The target is the bacterial ribosomal silencing factor RsfS: MLKPVGIAKLVAKKAEDKKAQEIVILELKNLTFLTDYFVIVSGNSNVQVKAIANAIVEELKEKKVWLKHIEGYQEANWILLDCHEVIIHIFHKERREYYQIEELWGDAKKISY

The starting binder is a nanobody, numbered sequentially along its chain: EVQLLESGGGLVQPGGSLRLSCAASGRTSSILAMAWFRQAPGKERELVSEINWLGKAYYADSVKGRFTISRDNSKNTLYLQMNSLKPEDTAVYYCNAMILLGPSVEHYWGQGTLVTVSS

All structures and changes in binding described here are predictions, not measurements.

The first mutant changes binder lysine 56 to methionine in CDR2, and its predicted affinity is about the same. Lys56 only grazes target Tyr98, and methionine makes similarly marginal contact with target Tyr98 and Gln100, so little appears to be gained or lost. The starting design is retained.

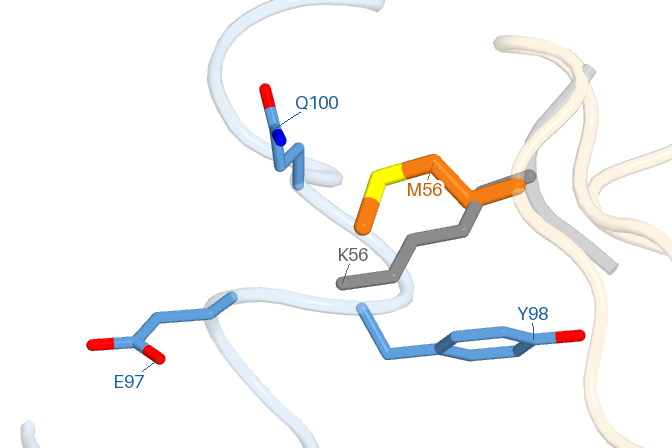
Lysine 56 to methionine beside target Glu97, Tyr98 and Gln100, with the old side chain gray, the new one orange and target residues blue. The close-ups each come from a single predicted structure, whose polar contacts are dashed; the description keeps to bonds found in a majority of the models.

Mutating binder leucine 32 to threonine in CDR1 is expected to hurt. Leu32 rests against a hydrophobic cluster of target Trp78, Tyr99, Ile101 and Leu104, whereas the mutant cannot be placed reliably. A shorter, partly polar side chain probably covers this surface less well. Leucine stays.

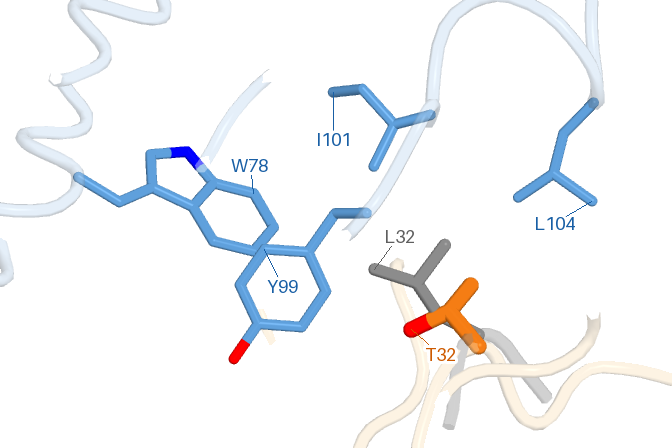
Leucine 32 to threonine, with target Trp78, Tyr99, Ile101 and Leu104.

A mutant combining binder serine 29 to asparagine in CDR1 with proline 103 to serine in CDR3 ranks higher. Neither residue at position 29 holds a steady contact. Pro103 lies against target Asp82; serine keeps that contact, adds a hydrogen bond to it and reaches target Ile87. Binder Leu100 also gains packing against target Trp78. The new contacts are in CDR3, but the two mutations are not tested separately. Both are carried forward.

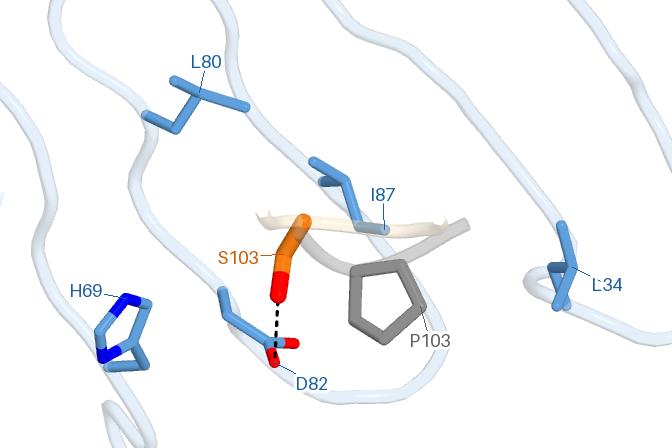
Proline 103 to serine, with target residues including Asp82 and Ile87.

Changing binder leucine 100 to aspartate in CDR3 lowers predicted affinity. Leu100 sits against the rings of target Phe38, Trp78 and His89, and the mutant has no dependable binding geometry. In this design, the loss of nonpolar packing and the cost of desolvating a carboxylate plausibly go uncompensated. The mutation is dropped.

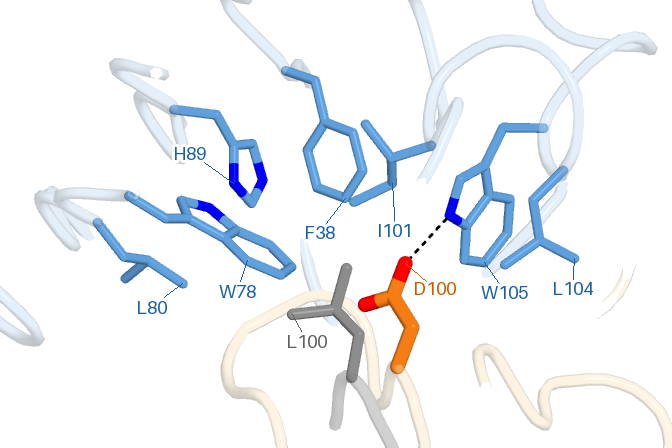
Leucine 100 to aspartate, with target residues including Phe38, Trp78 and His89.

With binder tryptophan 53 to methionine in CDR2, plus serine 103 to glutamate and valine 105 to arginine in CDR3, the design ranks lower. Beforehand, Trp53 hydrogen-bonds to the backbone of target Tyr99 and covers target Glu103 and Leu104. Binder Ser103 bonds to target Asp82, while Val105 contacts target Trp78 and bonds through its backbone to target Glu71. The mutant's placement is uncertain. Repulsion between the new glutamate and Asp82 is possible, but any of the three mutations could be responsible, and none is kept.

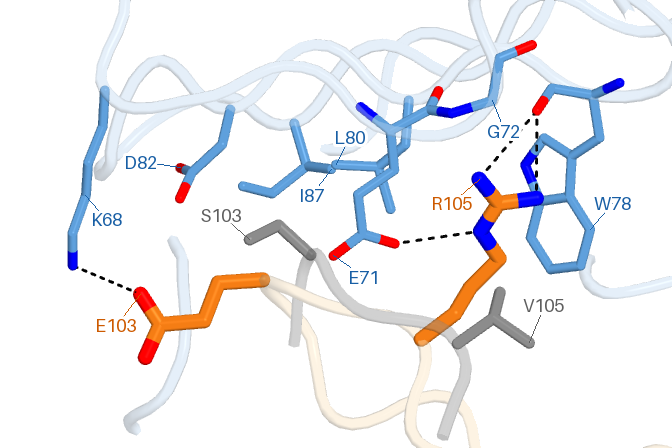
Serine 103 to glutamate and valine 105 to arginine, near target Glu71, Trp78 and Asp82.

Binder serine 104 to asparagine, in CDR3, is computed to be unfavorable. Ser104 merely brushes target His69, Glu71 and Leu80, and no trustworthy complex emerges with asparagine. These faint contacts do not explain the result. Serine remains.

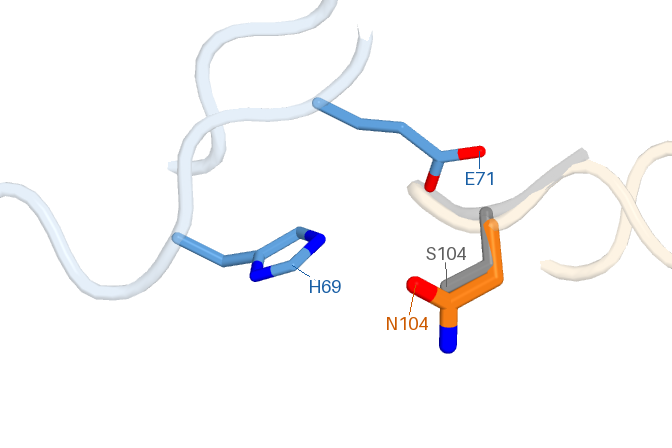
Serine 104 to asparagine, beside target His69 and Glu71.

Predicted affinity is lower when binder glutamate 50 is changed to aspartate in CDR2. Glu50 hydrogen-bonds to target Tyr98, and the mutant cannot be positioned with confidence. Aspartate has the same charge but one methylene less, which suggests that reach matters here. Glutamate is retained.

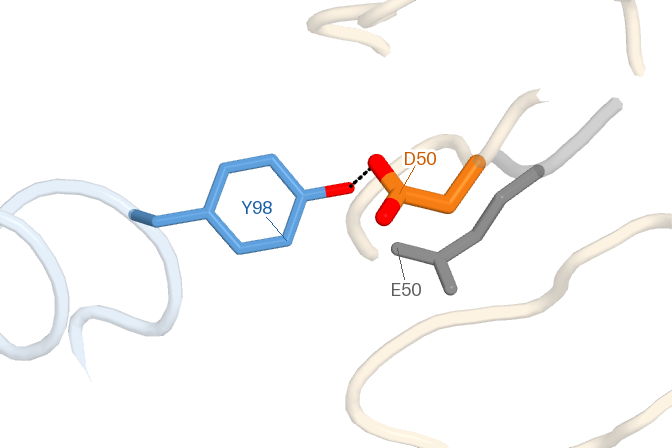
Glutamate 50 to aspartate, beside target Tyr98.

A mutant carrying binder asparagine 52 to glutamine in CDR2, serine 103 to aspartate and valine 105 to proline is expected to be a much weaker binder. Asn52 lies against target Tyr98 and hydrogen-bonds to its backbone, while binder Ser103 and Val105 bond to target Asp82 and Glu71, respectively. The mutant gives no reliable structure. Proline lacks an amide hydrogen and could break the backbone bond to Glu71, and aspartate would face a like charge at Asp82, but the individual effects are unresolved. All three are discarded.

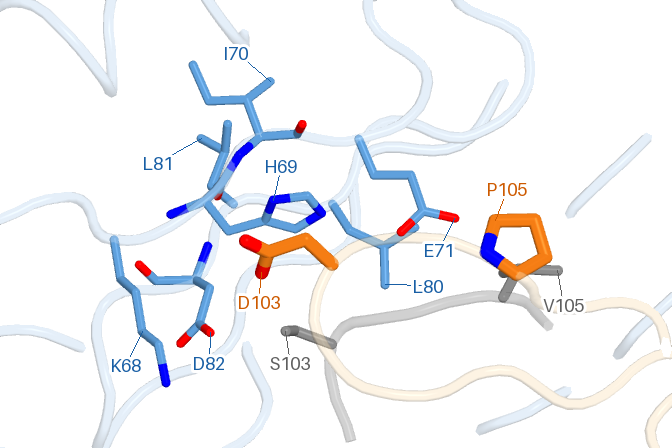
Serine 103 to aspartate and valine 105 to proline, overlaid on the earlier design's pose near target Glu71 and Asp82.

Mutating binder tryptophan 53 to histidine is expected to help. Histidine preserves the packing against target Glu103 and Leu104 and the hydrogen bond to the backbone of target Tyr99, and adds one to the backbone of target Gln100. Its compact ring, whose nitrogens can donate or accept hydrogen bonds, may suit this accessible main chain better than the bulky indole. His53 joins the best design so far.

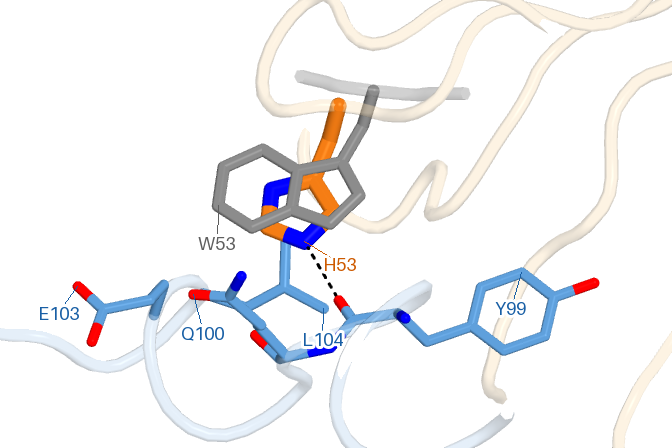
Tryptophan 53 to histidine, with target Tyr99, Gln100, Glu103 and Leu104.

Binder asparagine 52 to threonine gives higher predicted affinity. The hydrogen bond to the backbone of target Tyr98 disappears, but packing now extends from Tyr98 to target Tyr99. Fitting a short, branched side chain against both tyrosines seems to be worth more than that bond. Thr52 is carried forward.

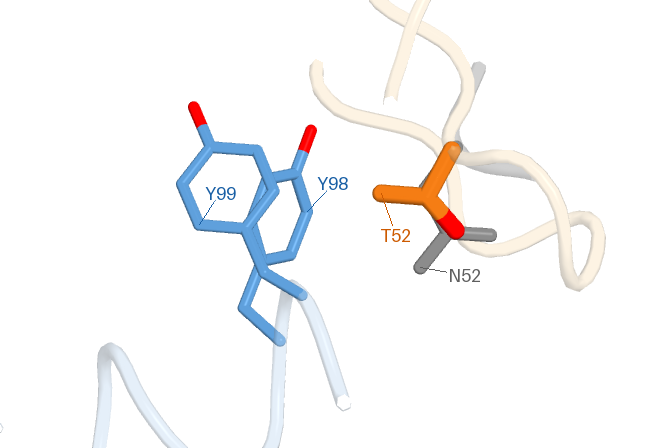
Asparagine 52 to threonine, beside target Tyr98 and Tyr99.

Pairing binder threonine 52 to valine with serine 104 to lysine is computed to be unfavorable. Valine meets target Tyr98 and Tyr99 as threonine does. Binder Ser104 skims target Glu71 and Leu80, and lysine skims only Glu71, forming no salt bridge. The contacts change too little to explain the outcome or assign it to either mutation. Neither is kept.

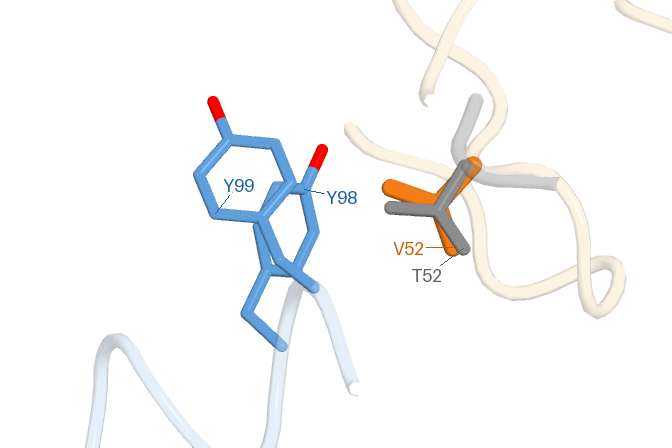
Threonine 52 to valine, beside target Tyr98 and Tyr99.

The CDR2 mutant with binder histidine 53 to aspartate and lysine 56 to arginine ranks far lower. In the best design so far, His53 bonds to the backbone of target Tyr99 and Gln100. Binder Lys56 is by now engaged too, lying along target Tyr98 and hydrogen-bonding to target Gln100 and the Glu97 backbone. How the mutant would sit is unclear. Aspartate may be repelled by target Glu103 and cannot donate to backbone carbonyls through its side chain, though arginine could also disturb the lysine's bonds. Both are rejected.

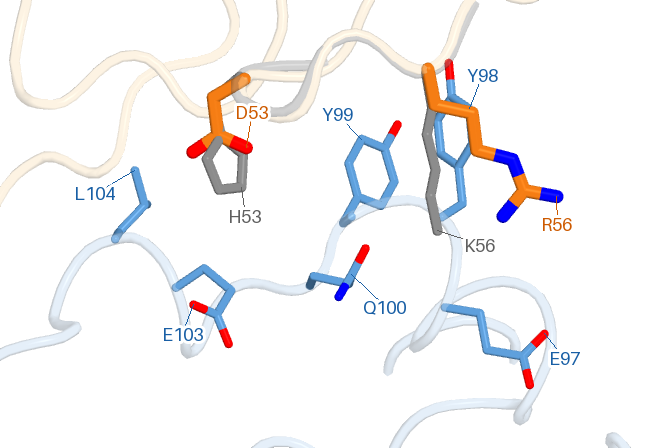
Histidine 53 to aspartate and lysine 56 to arginine, superimposed on the earlier design's pose near target Glu97, Tyr99, Gln100 and Glu103.

Changing binder alanine 33 to phenylalanine in CDR1 makes predicted affinity much lower. Ala33 is just within reach of target Tyr99, and the mutant yields no convincing complex. There is probably no room for a ring: light contact need not mean an empty pocket. Alanine stays.

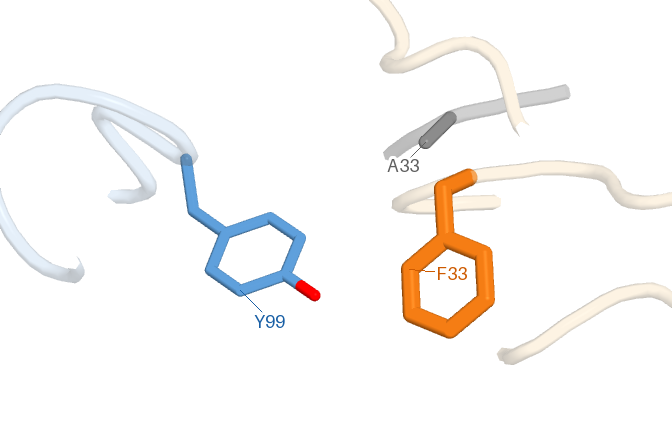
Alanine 33 to phenylalanine, beside target Tyr99.

Together, binder leucine 32 to isoleucine, alanine 57 to threonine in CDR2 and serine 103 to alanine are computed to be favorable. Ile32 retains target Trp78, Ile101 and Leu104 but not Tyr99, and Thr57 makes a new, glancing contact with target Tyr98. Ala103 gives up the hydrogen bond to target Asp82 while packing against it and target Ile87. Binder Leu100 loses a contact with target Ile101. No single change clearly accounts for the gain, but the bond to Asp82 appears dispensable. All three mutations are adopted.

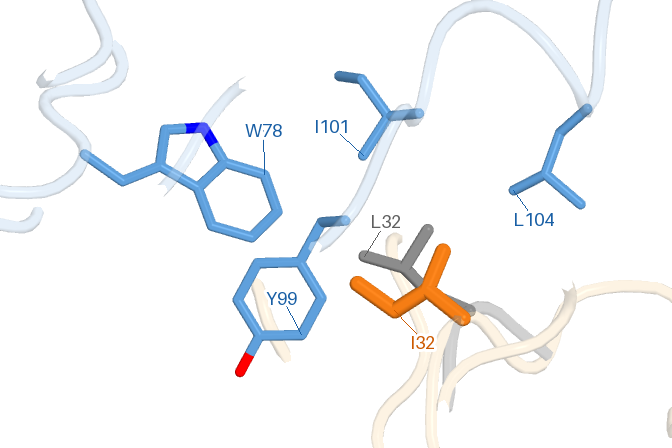
Leucine 32 to isoleucine, with target Trp78, Tyr99, Ile101 and Leu104.

The mutant with binder asparagine 29 to serine, leucine 100 to aspartate and alanine 103 to serine is expected to be a weaker binder. Asp100 keeps target Phe38 and hydrogen-bonds to target Trp105, but loses the leucine's packing against target Trp78 and His89. Ser103 sits more loosely than alanine by target Asp82 and Ile87, and position 29 remains peripheral. Binder Ile32 trades target Trp78 and Leu104 for Tyr99, which binder Glu50 also contacts, and binder Glu106 approaches the like-charged target Glu71. The lost packing may outweigh the new bond. The best design so far is unchanged.

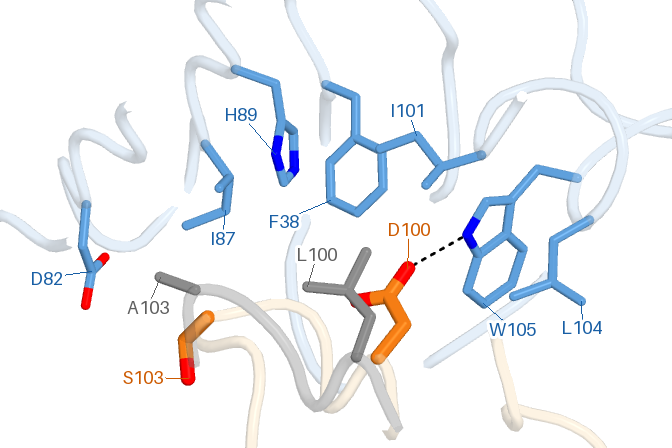
Leucine 100 to aspartate and alanine 103 to serine, near target Phe38, Asp82, His89 and Trp105.

Combining binder serine 30 to glycine and isoleucine 31 to leucine in CDR1 with glycine 102 to isoleucine in CDR3 gives higher predicted affinity. Positions 30 and 31 only graze target Leu104, before and after. Gly102 has little contact, whereas Ile102 settles against target Leu34, Thr35 and Trp105. Elsewhere, binder Glu50 gains packing with target Tyr99, Ala103 loses target Ile87, and Glu106 nears target Glu71. Newly buried nonpolar surface at position 102 is the likeliest explanation, although that mutation is not isolated. All three are carried forward.

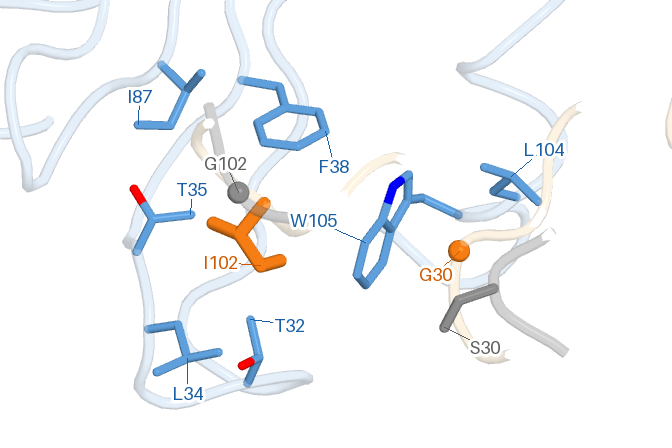
Glycine 102 to isoleucine and serine 30 to glycine, near target Leu34, Thr35, Leu104 and Trp105.

Applied to this updated design, binder asparagine 29 to serine, leucine 100 to aspartate and alanine 103 to serine leave predicted affinity essentially unchanged. Position 100 exchanges packing against target Phe38, His89 and Ile101 for a hydrogen bond to target Trp105. Position 103 loosens from target Asp82, and position 29 has no steady partner. Binder Ile32 loses target Leu104, but it and Ala33 gain target Tyr99, and binder Ile102 takes up target Phe38. That substitute packing may be why the same mutations now cost so little. They are not adopted.

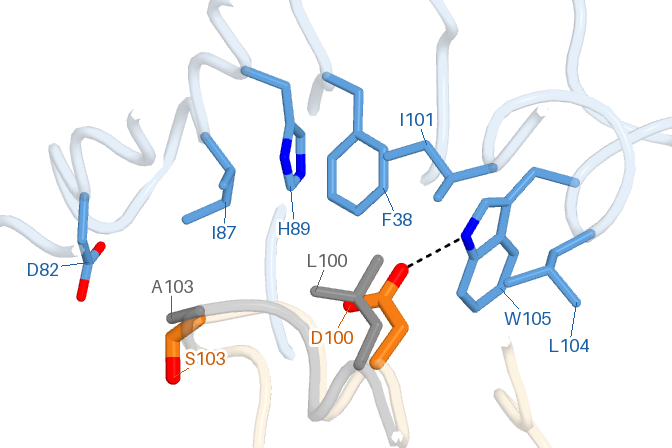
Leucine 100 to aspartate and alanine 103 to serine, near target Phe38, Asp82, Ile101 and Trp105.

A mutant with binder leucine 31 to asparagine, leucine 100 to valine and serine 104 to glutamate ranks far lower. Position 31 stays marginal. Val100 keeps target Ile101 but shifts from target Phe38 and His89 to Trp78 and Leu104. Binder Glu104 puts a negative charge beside target Glu71, which serine only brushes. Binder Ile32 also moves from target Trp78 to Tyr99, His53 loses its bond to target Gln100, and Ala103 leaves target Asp82. Repulsion and disturbed packing could both contribute, and none of the mutations is kept.

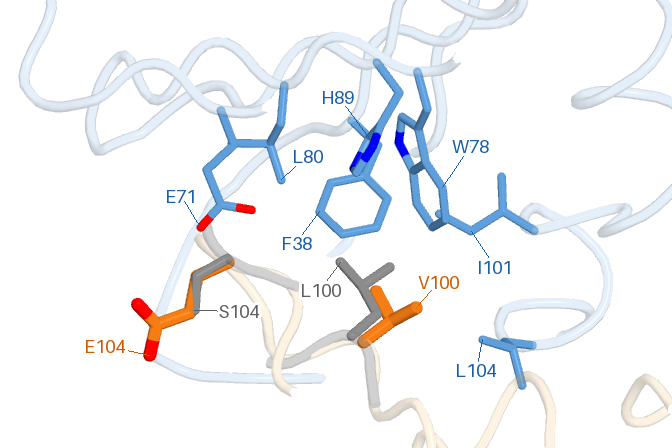
Leucine 100 to valine and serine 104 to glutamate, near target Phe38, Glu71, Trp78 and His89.

The best design overall ranks far higher than the start and has a confidently predicted interface: EVQLLESGGGLVQPGGSLRLSCAASGRTNGLIAMAWFRQAPGKERELVSEITHLGKTYYADSVKGRFTISRDNSKNTLYLQMNSLKPEDTAVYYCNAMILLIASVEHYWGQGTLVTVSS

It differs from the starting binder by Asn29, Gly30, Leu31, Ile32, Thr52, His53, Thr57, Ile102 and Ala103.

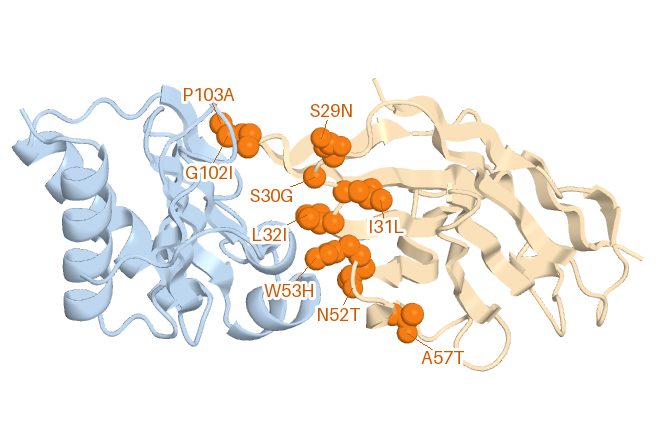
The final complex, with the target pale blue, the binder pale orange and side chains that differ from the start as orange spheres.

The predictions favor a binder that covers the hydrophobic surface of RsfS with aliphatic side chains. Binder Ile32 meets target Trp78, Ile101 and Leu104; binder Met98 meets target Trp78 and Tyr99; and binder Leu100 meets target Phe38, His89 and Ile101. Binder Ile102 extends this cover to target Leu34, Thr35 and Trp105, and may make Leu100 less essential. A small, neutral residue at binder position 103 suits target Asp82, while binder Val105 supplies packing against target Trp78 and a backbone hydrogen bond to target Glu71.

In CDR2, the predictions favor polar residues of particular size and reach. Binder Glu50 hydrogen-bonds to target Tyr98 and Tyr99, and binder Thr52 fits against both. Binder His53 bonds to the backbone of target Tyr99 and Gln100, with binder Leu54 alongside against target Gln100 and Glu103. Binder Lys56, replaceable in the starting design, ends in a salt bridge with target Glu97.

The single mutations argue against bulk at binder position 33, a small polar residue at 32, a shorter acid at 50 and asparagine at 104, as well as aspartate at 100 unless neighboring packing compensates. With less certainty, because they appear only in combinations, the predictions also disfavor proline or arginine at binder position 105 and acidic residues at binder positions 53, 103 and 104, which face target Glu103, Asp82 and Glu71, respectively.